# Side-chain replacements in a minibinder for a Lentzea SseB-like protein

The starting design was a 65-residue minibinder set against a type III secretion system SseB-like protein from Lentzea, possibly a single domain of it. All structures and outcomes here reflect a model's prediction of the interface, and none was measured.

Target sequence: MHDENEAVAHARRYREGGGNPEAFLRAFRESTVYLQRIDPLSLPVVSIEGLNWLAAFSSPERLQEHLAARGESTEAHYLAVTGERLLDHYLPALPRNTGVVFDNGAEHMMSLPPVRGIVADELAVDA

Starting binder: MIKKKKIKVSKKFIESLFYLTKEWIKYTKDEEMKKSLEKLYKIMLKIYEKMEKGEEPEYELQKIQ

The predicted pose of the binder on its target:
């Protein structure tokens, strides 16, 4: 019996070449994901040449593993939200052109790029 | 409040993002999304090409609300 997060299951299937990106997006939106909070007021966003990426994790354990691999404190607070709230509520408060990286460091790592159909149109790279 | 701090990101991270963008384009059937992805792809291709030439793309960590 599988105890896997539905978004993780779709991400793995996708990486194996049989995935459905729309099914992954739907599963992500319905899932609880975990974000590092730097302090009570801040979320970490990595900017690369004008594109921004916010890391989200399928479990607190994966977030902690990510922090440990980077040599960072594992005592950081986290925010638990649905993928839907992340995309529809939190991204509008961040700079435009911000996408999400799901389970960075895992073999099933997946992106939610900042494009129409994934983020609100006004937040997408072609807005 | 936005605070910016330069950080280094791994080559593997950038390669993964570039690869995943190509896979989104390959498999999506939504034409509006595909057009948006293709614009993103062009931006990411420039980043990837800098990396392949041994150049370092600009990186920043932002702490946002």
């Amino acid at each position: 019996m599988h105890d896997e997060n539905e978004a993780v299951a779709h991400a793995r299937r996708y990486r194996e070449g049989g995935g459905n990106p729309e099914a992954f997006l739907r599963a992500f939106r319905e899932s609880t994901v975990y974000l590092q909070r730097i302090d009570p007021l801040s979320l970490p966003v990595v900017s690369i040449e004008g594109l921004n990426w916010l890391a989200a994790f399928s479990s607190p354990e994966r977030l902690q593993e990510h922090l440990a691999a980077r040599g960072e404190s594992t005592e950081a607070h986290y925010l638990a939200v649905t993928g839907e709230r992340l995309l529809d509520h939190y991204l509008p408060a961040l700079p435009r052109n911000t996408g999400v990286v799901f389970d960075n460091g895992a073999e099933h790592m997946m992106s939610l790029p900042p494009v129409r159909g994934i983020v609100a149109d006004e937040l997408a790279v072609d807005a | 409040m936005i605070k910016k701090k330069k950080i280094k990101v791994s080559k593997k991270f950038i390669e993964s993002l570039f690869y995943l963008t190509k896979e989104w384009i390959k498999y999506t059937k939504d034409e509006e999304m595909k057009k948006s992805l293709e614009k993103l792809y062009k931006i990411m291709l420039k980043i990837y090409e800098k990396m392949e030439k041994g150049e370092e793309p600009e990186y920043e960590l932002q702490k946002i609300q």

The binder's first helix lay across target Met109 to Ser111, and its second covered target Pro113 to Arg116 and Leu51. Its C-terminal strand paired with the target strand running from Leu43 to Ile48. Each variant was compared with the best design so far, called the reference.

## The strand pairing and the second helix

Changing glutamate 58 to proline, in the loop before the binder's last strand, made no real difference to the score. Glu58 had hydrogen bonded through its backbone to target Glu49, whereas proline, which lacks an amide hydrogen, only grazed that region. The contacts did not explain why the loss was tolerated, and the reference stayed.

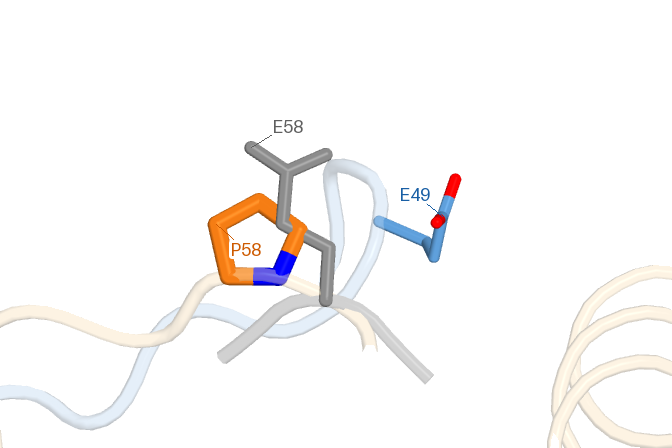
Glutamate 58 to proline beside target Glu49, with the old side chain gray, the new one orange and target residues blue. In every panel, a dashed line is a polar contact in that particular model; the text goes by what most predictions agree on, which may be fewer bonds.

Glutamate 23 to aspartate in the first helix, with lysine 39 to arginine in the second, left predicted affinity level and was not kept. The shorter acid still met target Tyr14. Arginine retained the contact with target Asp126 but gave up lysine's packing and hydrogen bond at target Val125.

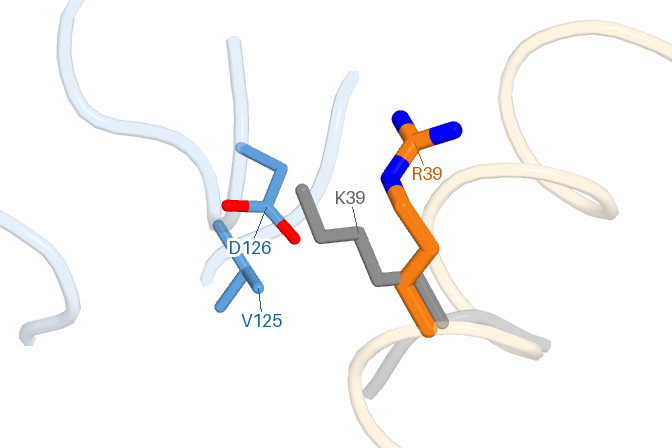
Lysine 39 to arginine near target Val125 and Asp126.

With isoleucine 43 to arginine in the second helix and isoleucine 64 to valine in the last strand, predicted affinity rose. Arginine preserved the packing against target Leu51 and added a hydrogen bond to the backbone of target Glu49, a natural use of its long stem and polar tip. Valine kept isoleucine's contacts with target Leu43, Val45, Leu94 and Pro95. Both replacements entered the reference, their separate shares unknown.

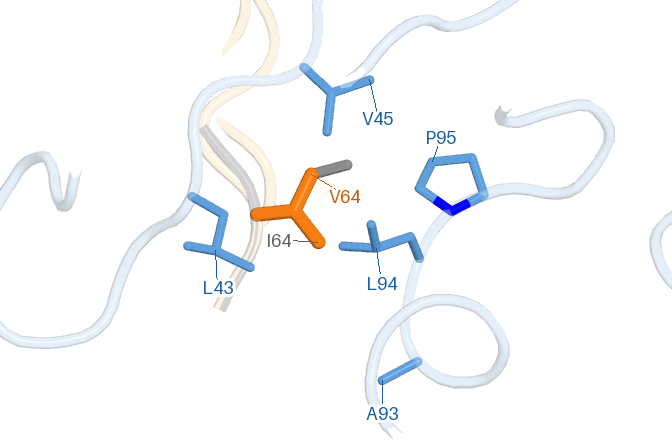
Isoleucine 64 to valine among target Leu43, Val45, Leu94 and Pro95.

## The helical face

The variant combining phenylalanine 13 to arginine and leucine 40 to glutamate, one in each helix, was inferior by the score. Phe13 had nestled among target Ile48, Val101, Asn104 and Met109, while arginine only hydrogen bonded to Asn104. Glutamate traded leucine's contacts with target Leu51, Pro113, Val115 and Val125 for Pro114. Putting charges into these largely nonpolar sites was the likely cost.

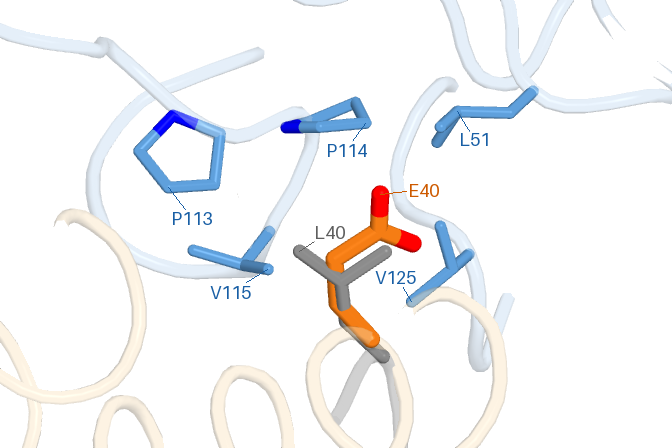
Leucine 40 to glutamate near target Leu51, Pro113, Pro114 and Val115.

Tyrosine 27 to asparagine, late in the first helix, had a neutral predicted effect and was set aside. Asparagine lost target Gly19 but still touched Tyr14 and Pro21, adding a hydrogen bond to Tyr14. The aromatic ring seemed dispensable.

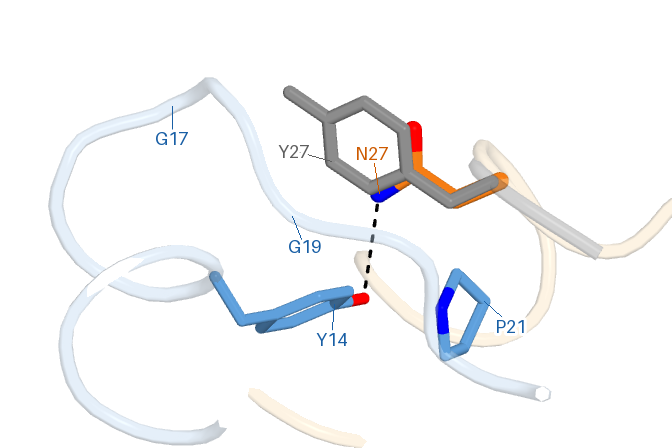
Tyrosine 27 to asparagine beside target Tyr14, Gly19 and Pro21.

The score held steady for threonine 28 to alanine, between the helices, paired with glutamine 65 to serine at the C terminus. Alanine could not make threonine's hydrogen bond to target Glu22, and serine, like glutamine, merely brushed target Leu41 and Ser42. The reference was unchanged.

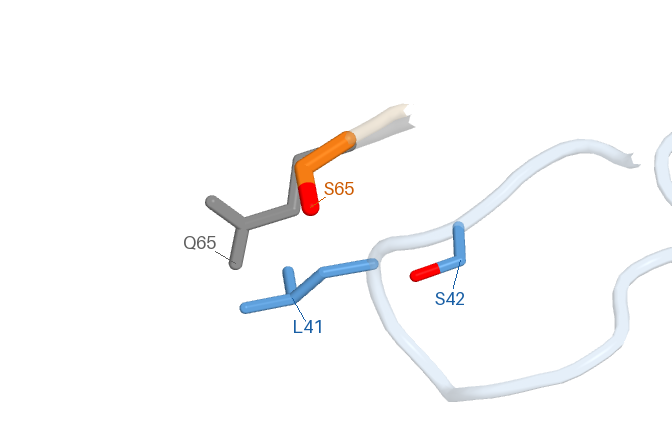
Glutamine 65 to serine near target Leu41 and Ser42.

Predicted affinity fell on changing leucine 20 to tryptophan in the first helix. The larger ring kept target Met109, Met110 and Ser111, reached Tyr14 and hydrogen bonded to the Met109 backbone. However, neighboring binder Trp24 lost its Met110 contact and a hydrogen bond to Ser111, which suggested crowding.

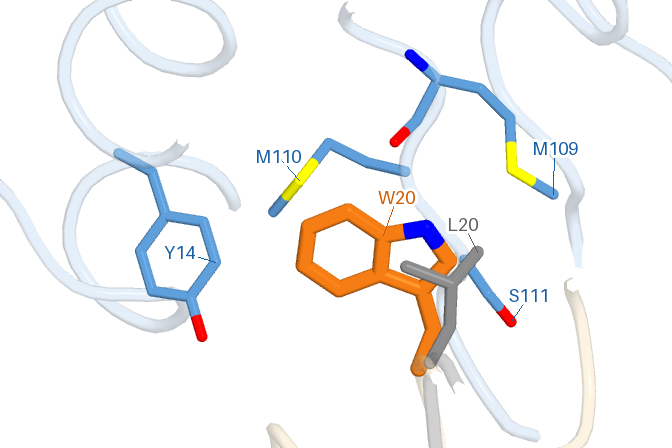
Leucine 20 to tryptophan against target Tyr14, Met109, Met110 and Ser111.

## Around target Val46 and Leu51

Threonine 28 to asparagine with leucine 61 to alanine had a negative predicted effect. Asparagine dropped the hydrogen bond to target Glu22, and alanine, in the last strand, no longer reached target Pro44. Binder Ile7 also left target Val46. Since the Glu22 bond had been lost harmlessly before, reduced nonpolar packing was the likelier cause.

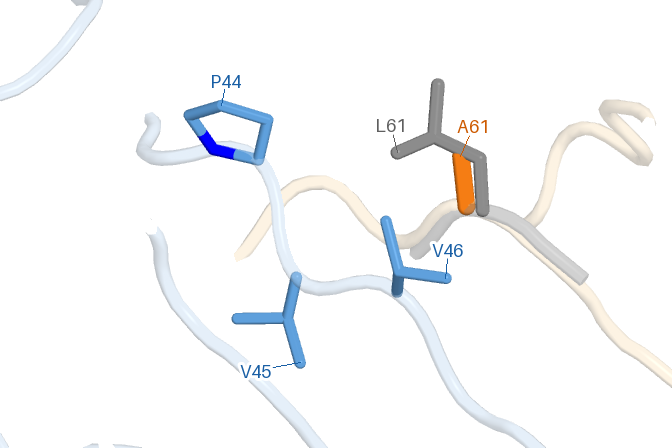
Leucine 61 to alanine near target Pro44, Val45 and Val46.

Valine 9 to isoleucine, in the loop before the first helix, also proved inferior by the score. Valine had only skimmed target Val46 and Ile48, and isoleucine settled against Val46. Binder Trp24 lost target Met110, but the contacts offered no clear explanation.

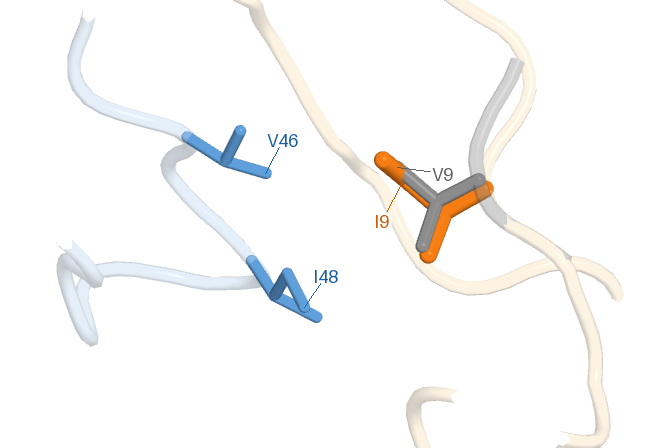
Valine 9 to isoleucine beside target Val46 and Ile48.

Replacing arginine 43 with serine lowered predicted affinity. The short side chain lost the hydrogen bond to the target Glu49 backbone and scarcely reached target Leu51. This lone replacement supported a role for arginine's reach, without separating packing from hydrogen bonding.

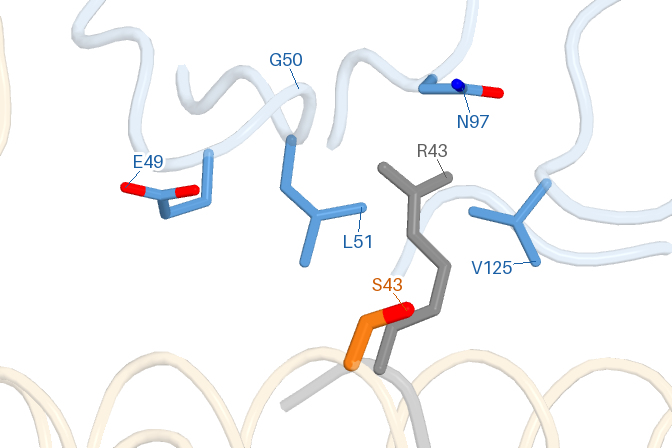
Arginine 43 to serine near target Glu49 and Leu51.

For isoleucine 7 to leucine together with leucine 20 to isoleucine, the predicted effect was negative. In its loop, binder Leu7 lost hold of target Val46. Binder Ile20 kept target Met109 to Ser111, but Trp24 next to it again lost a hydrogen bond to target Ser111. Side-chain branching may have mattered at either site.

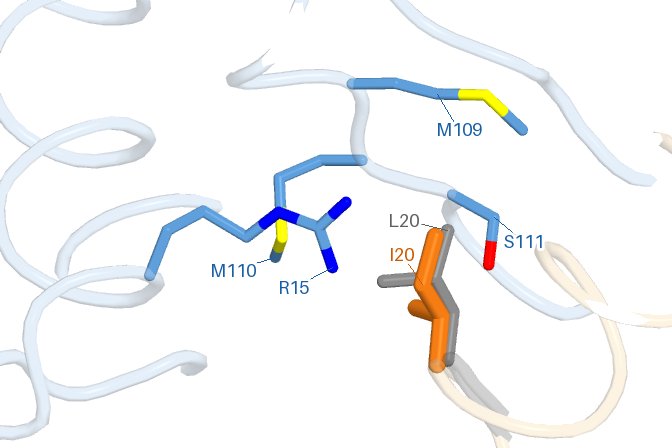
Leucine 20 to isoleucine against target Met109, Met110 and Ser111.

## The Pro113 loop and the target's strand edge

Serine 36 to tyrosine plus leucine 37 to tryptophan, both in the second helix, sent predicted affinity sharply down. Serine had sat against target Val115 and hydrogen bonded to the Arg116 backbone and Asp126, while leucine touched Pro113 and Val115. The variant could not be placed reliably, so its contacts were unknown. The rings may have been too bulky for so close an approach.

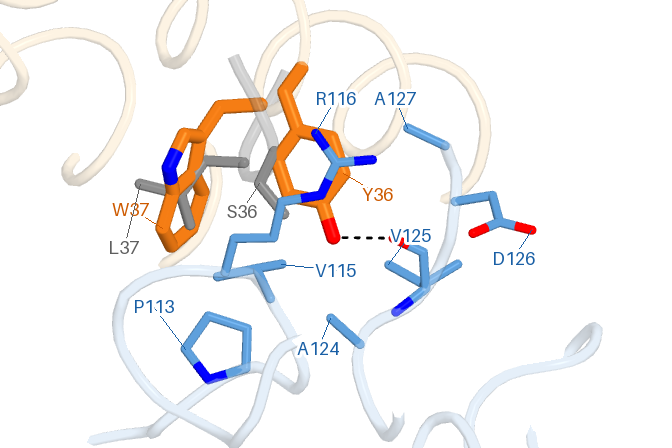
Serine 36 to tyrosine and leucine 37 to tryptophan near target Pro113, Val115, Arg116 and Asp126.

Glutamine 62 to leucine, in the last strand, was far superior by the score and became part of the reference. Leucine preserved the backbone pairing with target Val45 and the contact with Ser47, and added side-chain packing on Val45. Binder Ile2 also gained target Pro95, although binder Val64 lost Val45. A nonpolar side chain apparently suited this surface better than an amide.

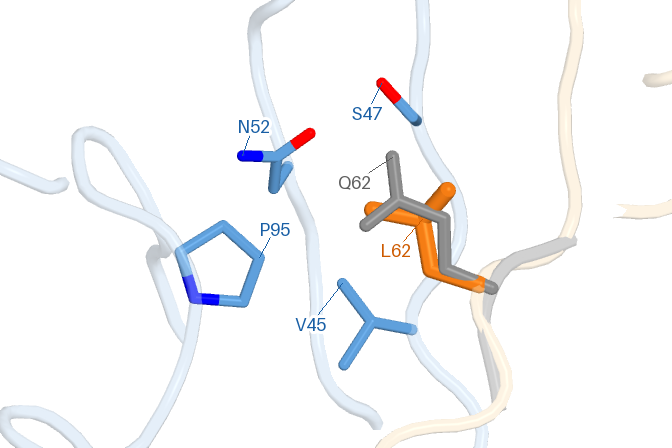
Glutamine 62 to leucine beside target Val45, Ser47 and Pro95.

Predicted affinity dropped with isoleucine 2 to leucine in the first strand and tryptophan 24 to tyrosine in the first helix. Leucine loosened the contact with target Pro95. Tyrosine kept most of tryptophan's partners and the bond to the target Ser111 backbone, but lost target Phe24 and the bond to the Ser111 side chain. Either replacement could have been responsible.

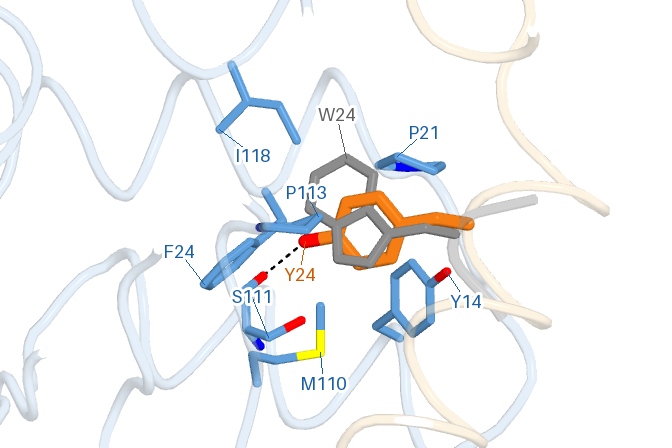
Tryptophan 24 to tyrosine among target Pro21, Phe24, Ser111, Pro113 and Ile118.

## The rim of the interface

The predicted effect of glutamate 58 to asparagine with glutamine 65 to serine was positive, and both were carried forward. Asparagine kept the backbone hydrogen bonds to target Glu49 while removing a nearby negative charge, and serine now rested on target Ser42. Charge relief was plausible but uncertain, because proline had also removed that charge without benefit, though it sacrificed the bonds.

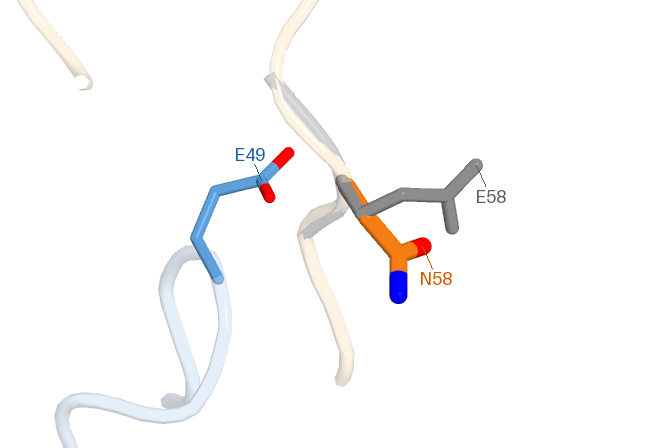
Glutamate 58 to asparagine beside target Glu49.

Glutamate 23 to glutamine with proline 57 to alanine, in the loop after the second helix, was far inferior by the score. Position 23 still met target Tyr14, and position 57 still met target Glu49. Binder Phe13 lost target Met109 and binder Ser65 lost target Ser42, but these shifts hardly explained so large a decline.

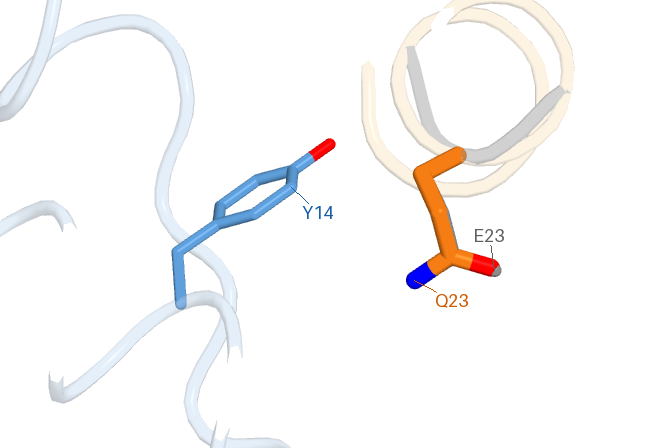
Glutamate 23 to glutamine beside target Tyr14.

Glutamate 32 to lysine, early in the second helix, left predicted affinity about where it was and was not adopted. The starting design's salt bridge to target Arg116 had already faded to a glancing contact, and lysine found no stable partner. Charge there seemed to matter little.

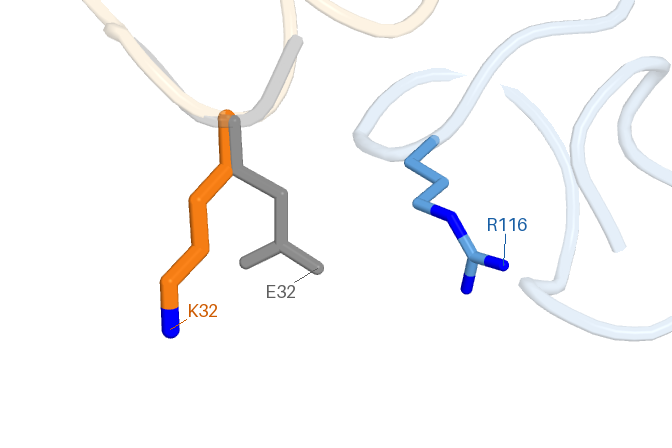
Glutamate 32 to lysine near target Arg116.

When glutamate 32 to asparagine accompanied valine 64 to methionine, predicted affinity fell. Asparagine stayed marginal to target Arg116. Methionine kept target Leu43 and Leu94 and added Val45 and Pro95, but binder Ile2 lost Pro95. Given the tolerance at position 32, the longer methionine was the likelier culprit, perhaps by displacing Ile2.

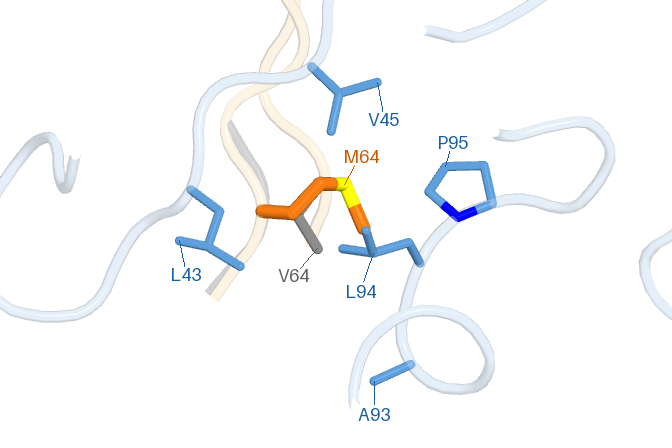
Valine 64 to methionine among target Leu43, Val45, Leu94 and Pro95.

Tyrosine 27 to asparagine with proline 57 to leucine scored on a par with the reference, which stayed. Asparagine again hydrogen bonded to target Tyr14, and leucine took over proline's packing against target Glu49. Proline itself therefore did not appear essential.

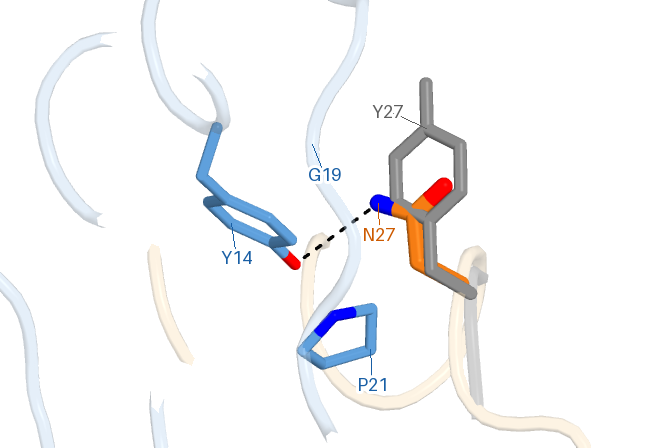
Tyrosine 27 to asparagine near target Tyr14 and Pro21.

## The whole interface

The best design carried isoleucine 43 to arginine, glutamate 58 to asparagine, glutamine 62 to leucine, isoleucine 64 to valine and glutamine 65 to serine. It was far superior to the start by the score, with a confidently predicted interface.

Final binder: MIKKKKIKVSKKFIESLFYLTKEWIKYTKDEEMKKSLEKLYKRMLKIYEKMEKGEEPNYELLKVS

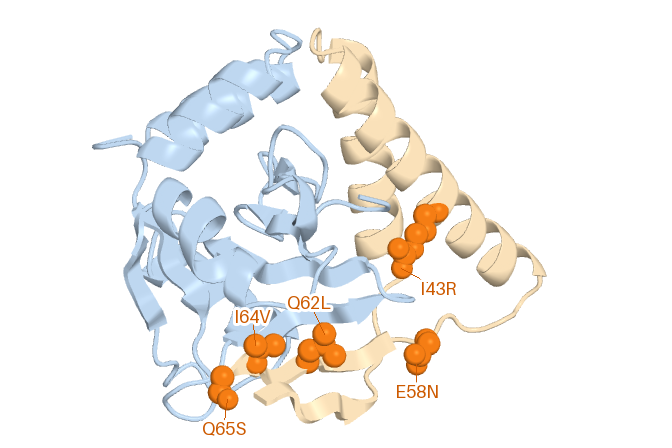
The final complex, with the target pale blue, the binder pale orange and side chains that differ from the start as orange spheres.

The predictions favored a binder strand paired along target Leu43 to Glu49, with leucine at binder position 62 over target Val45 as the clearest single gain. Around it they favored nonpolar Leu61, compact Val64 and uncharged Asn58. On the binder's helices, they favored Phe13, Leu20, Trp24 and Leu40 against the target's nonpolar patches, a small residue at 36, and a long arginine at 43 reaching the target Glu49 backbone. Several of these preferences rested on paired replacements.

Binder positions 27 and 32 appeared tolerant. The predictions argued against charges at 13 and 40 together, bulky rings at 20 or at 36 and 37 together, serine at 43, isoleucine at 9, and pairing glutamine at 23 with alanine at 57.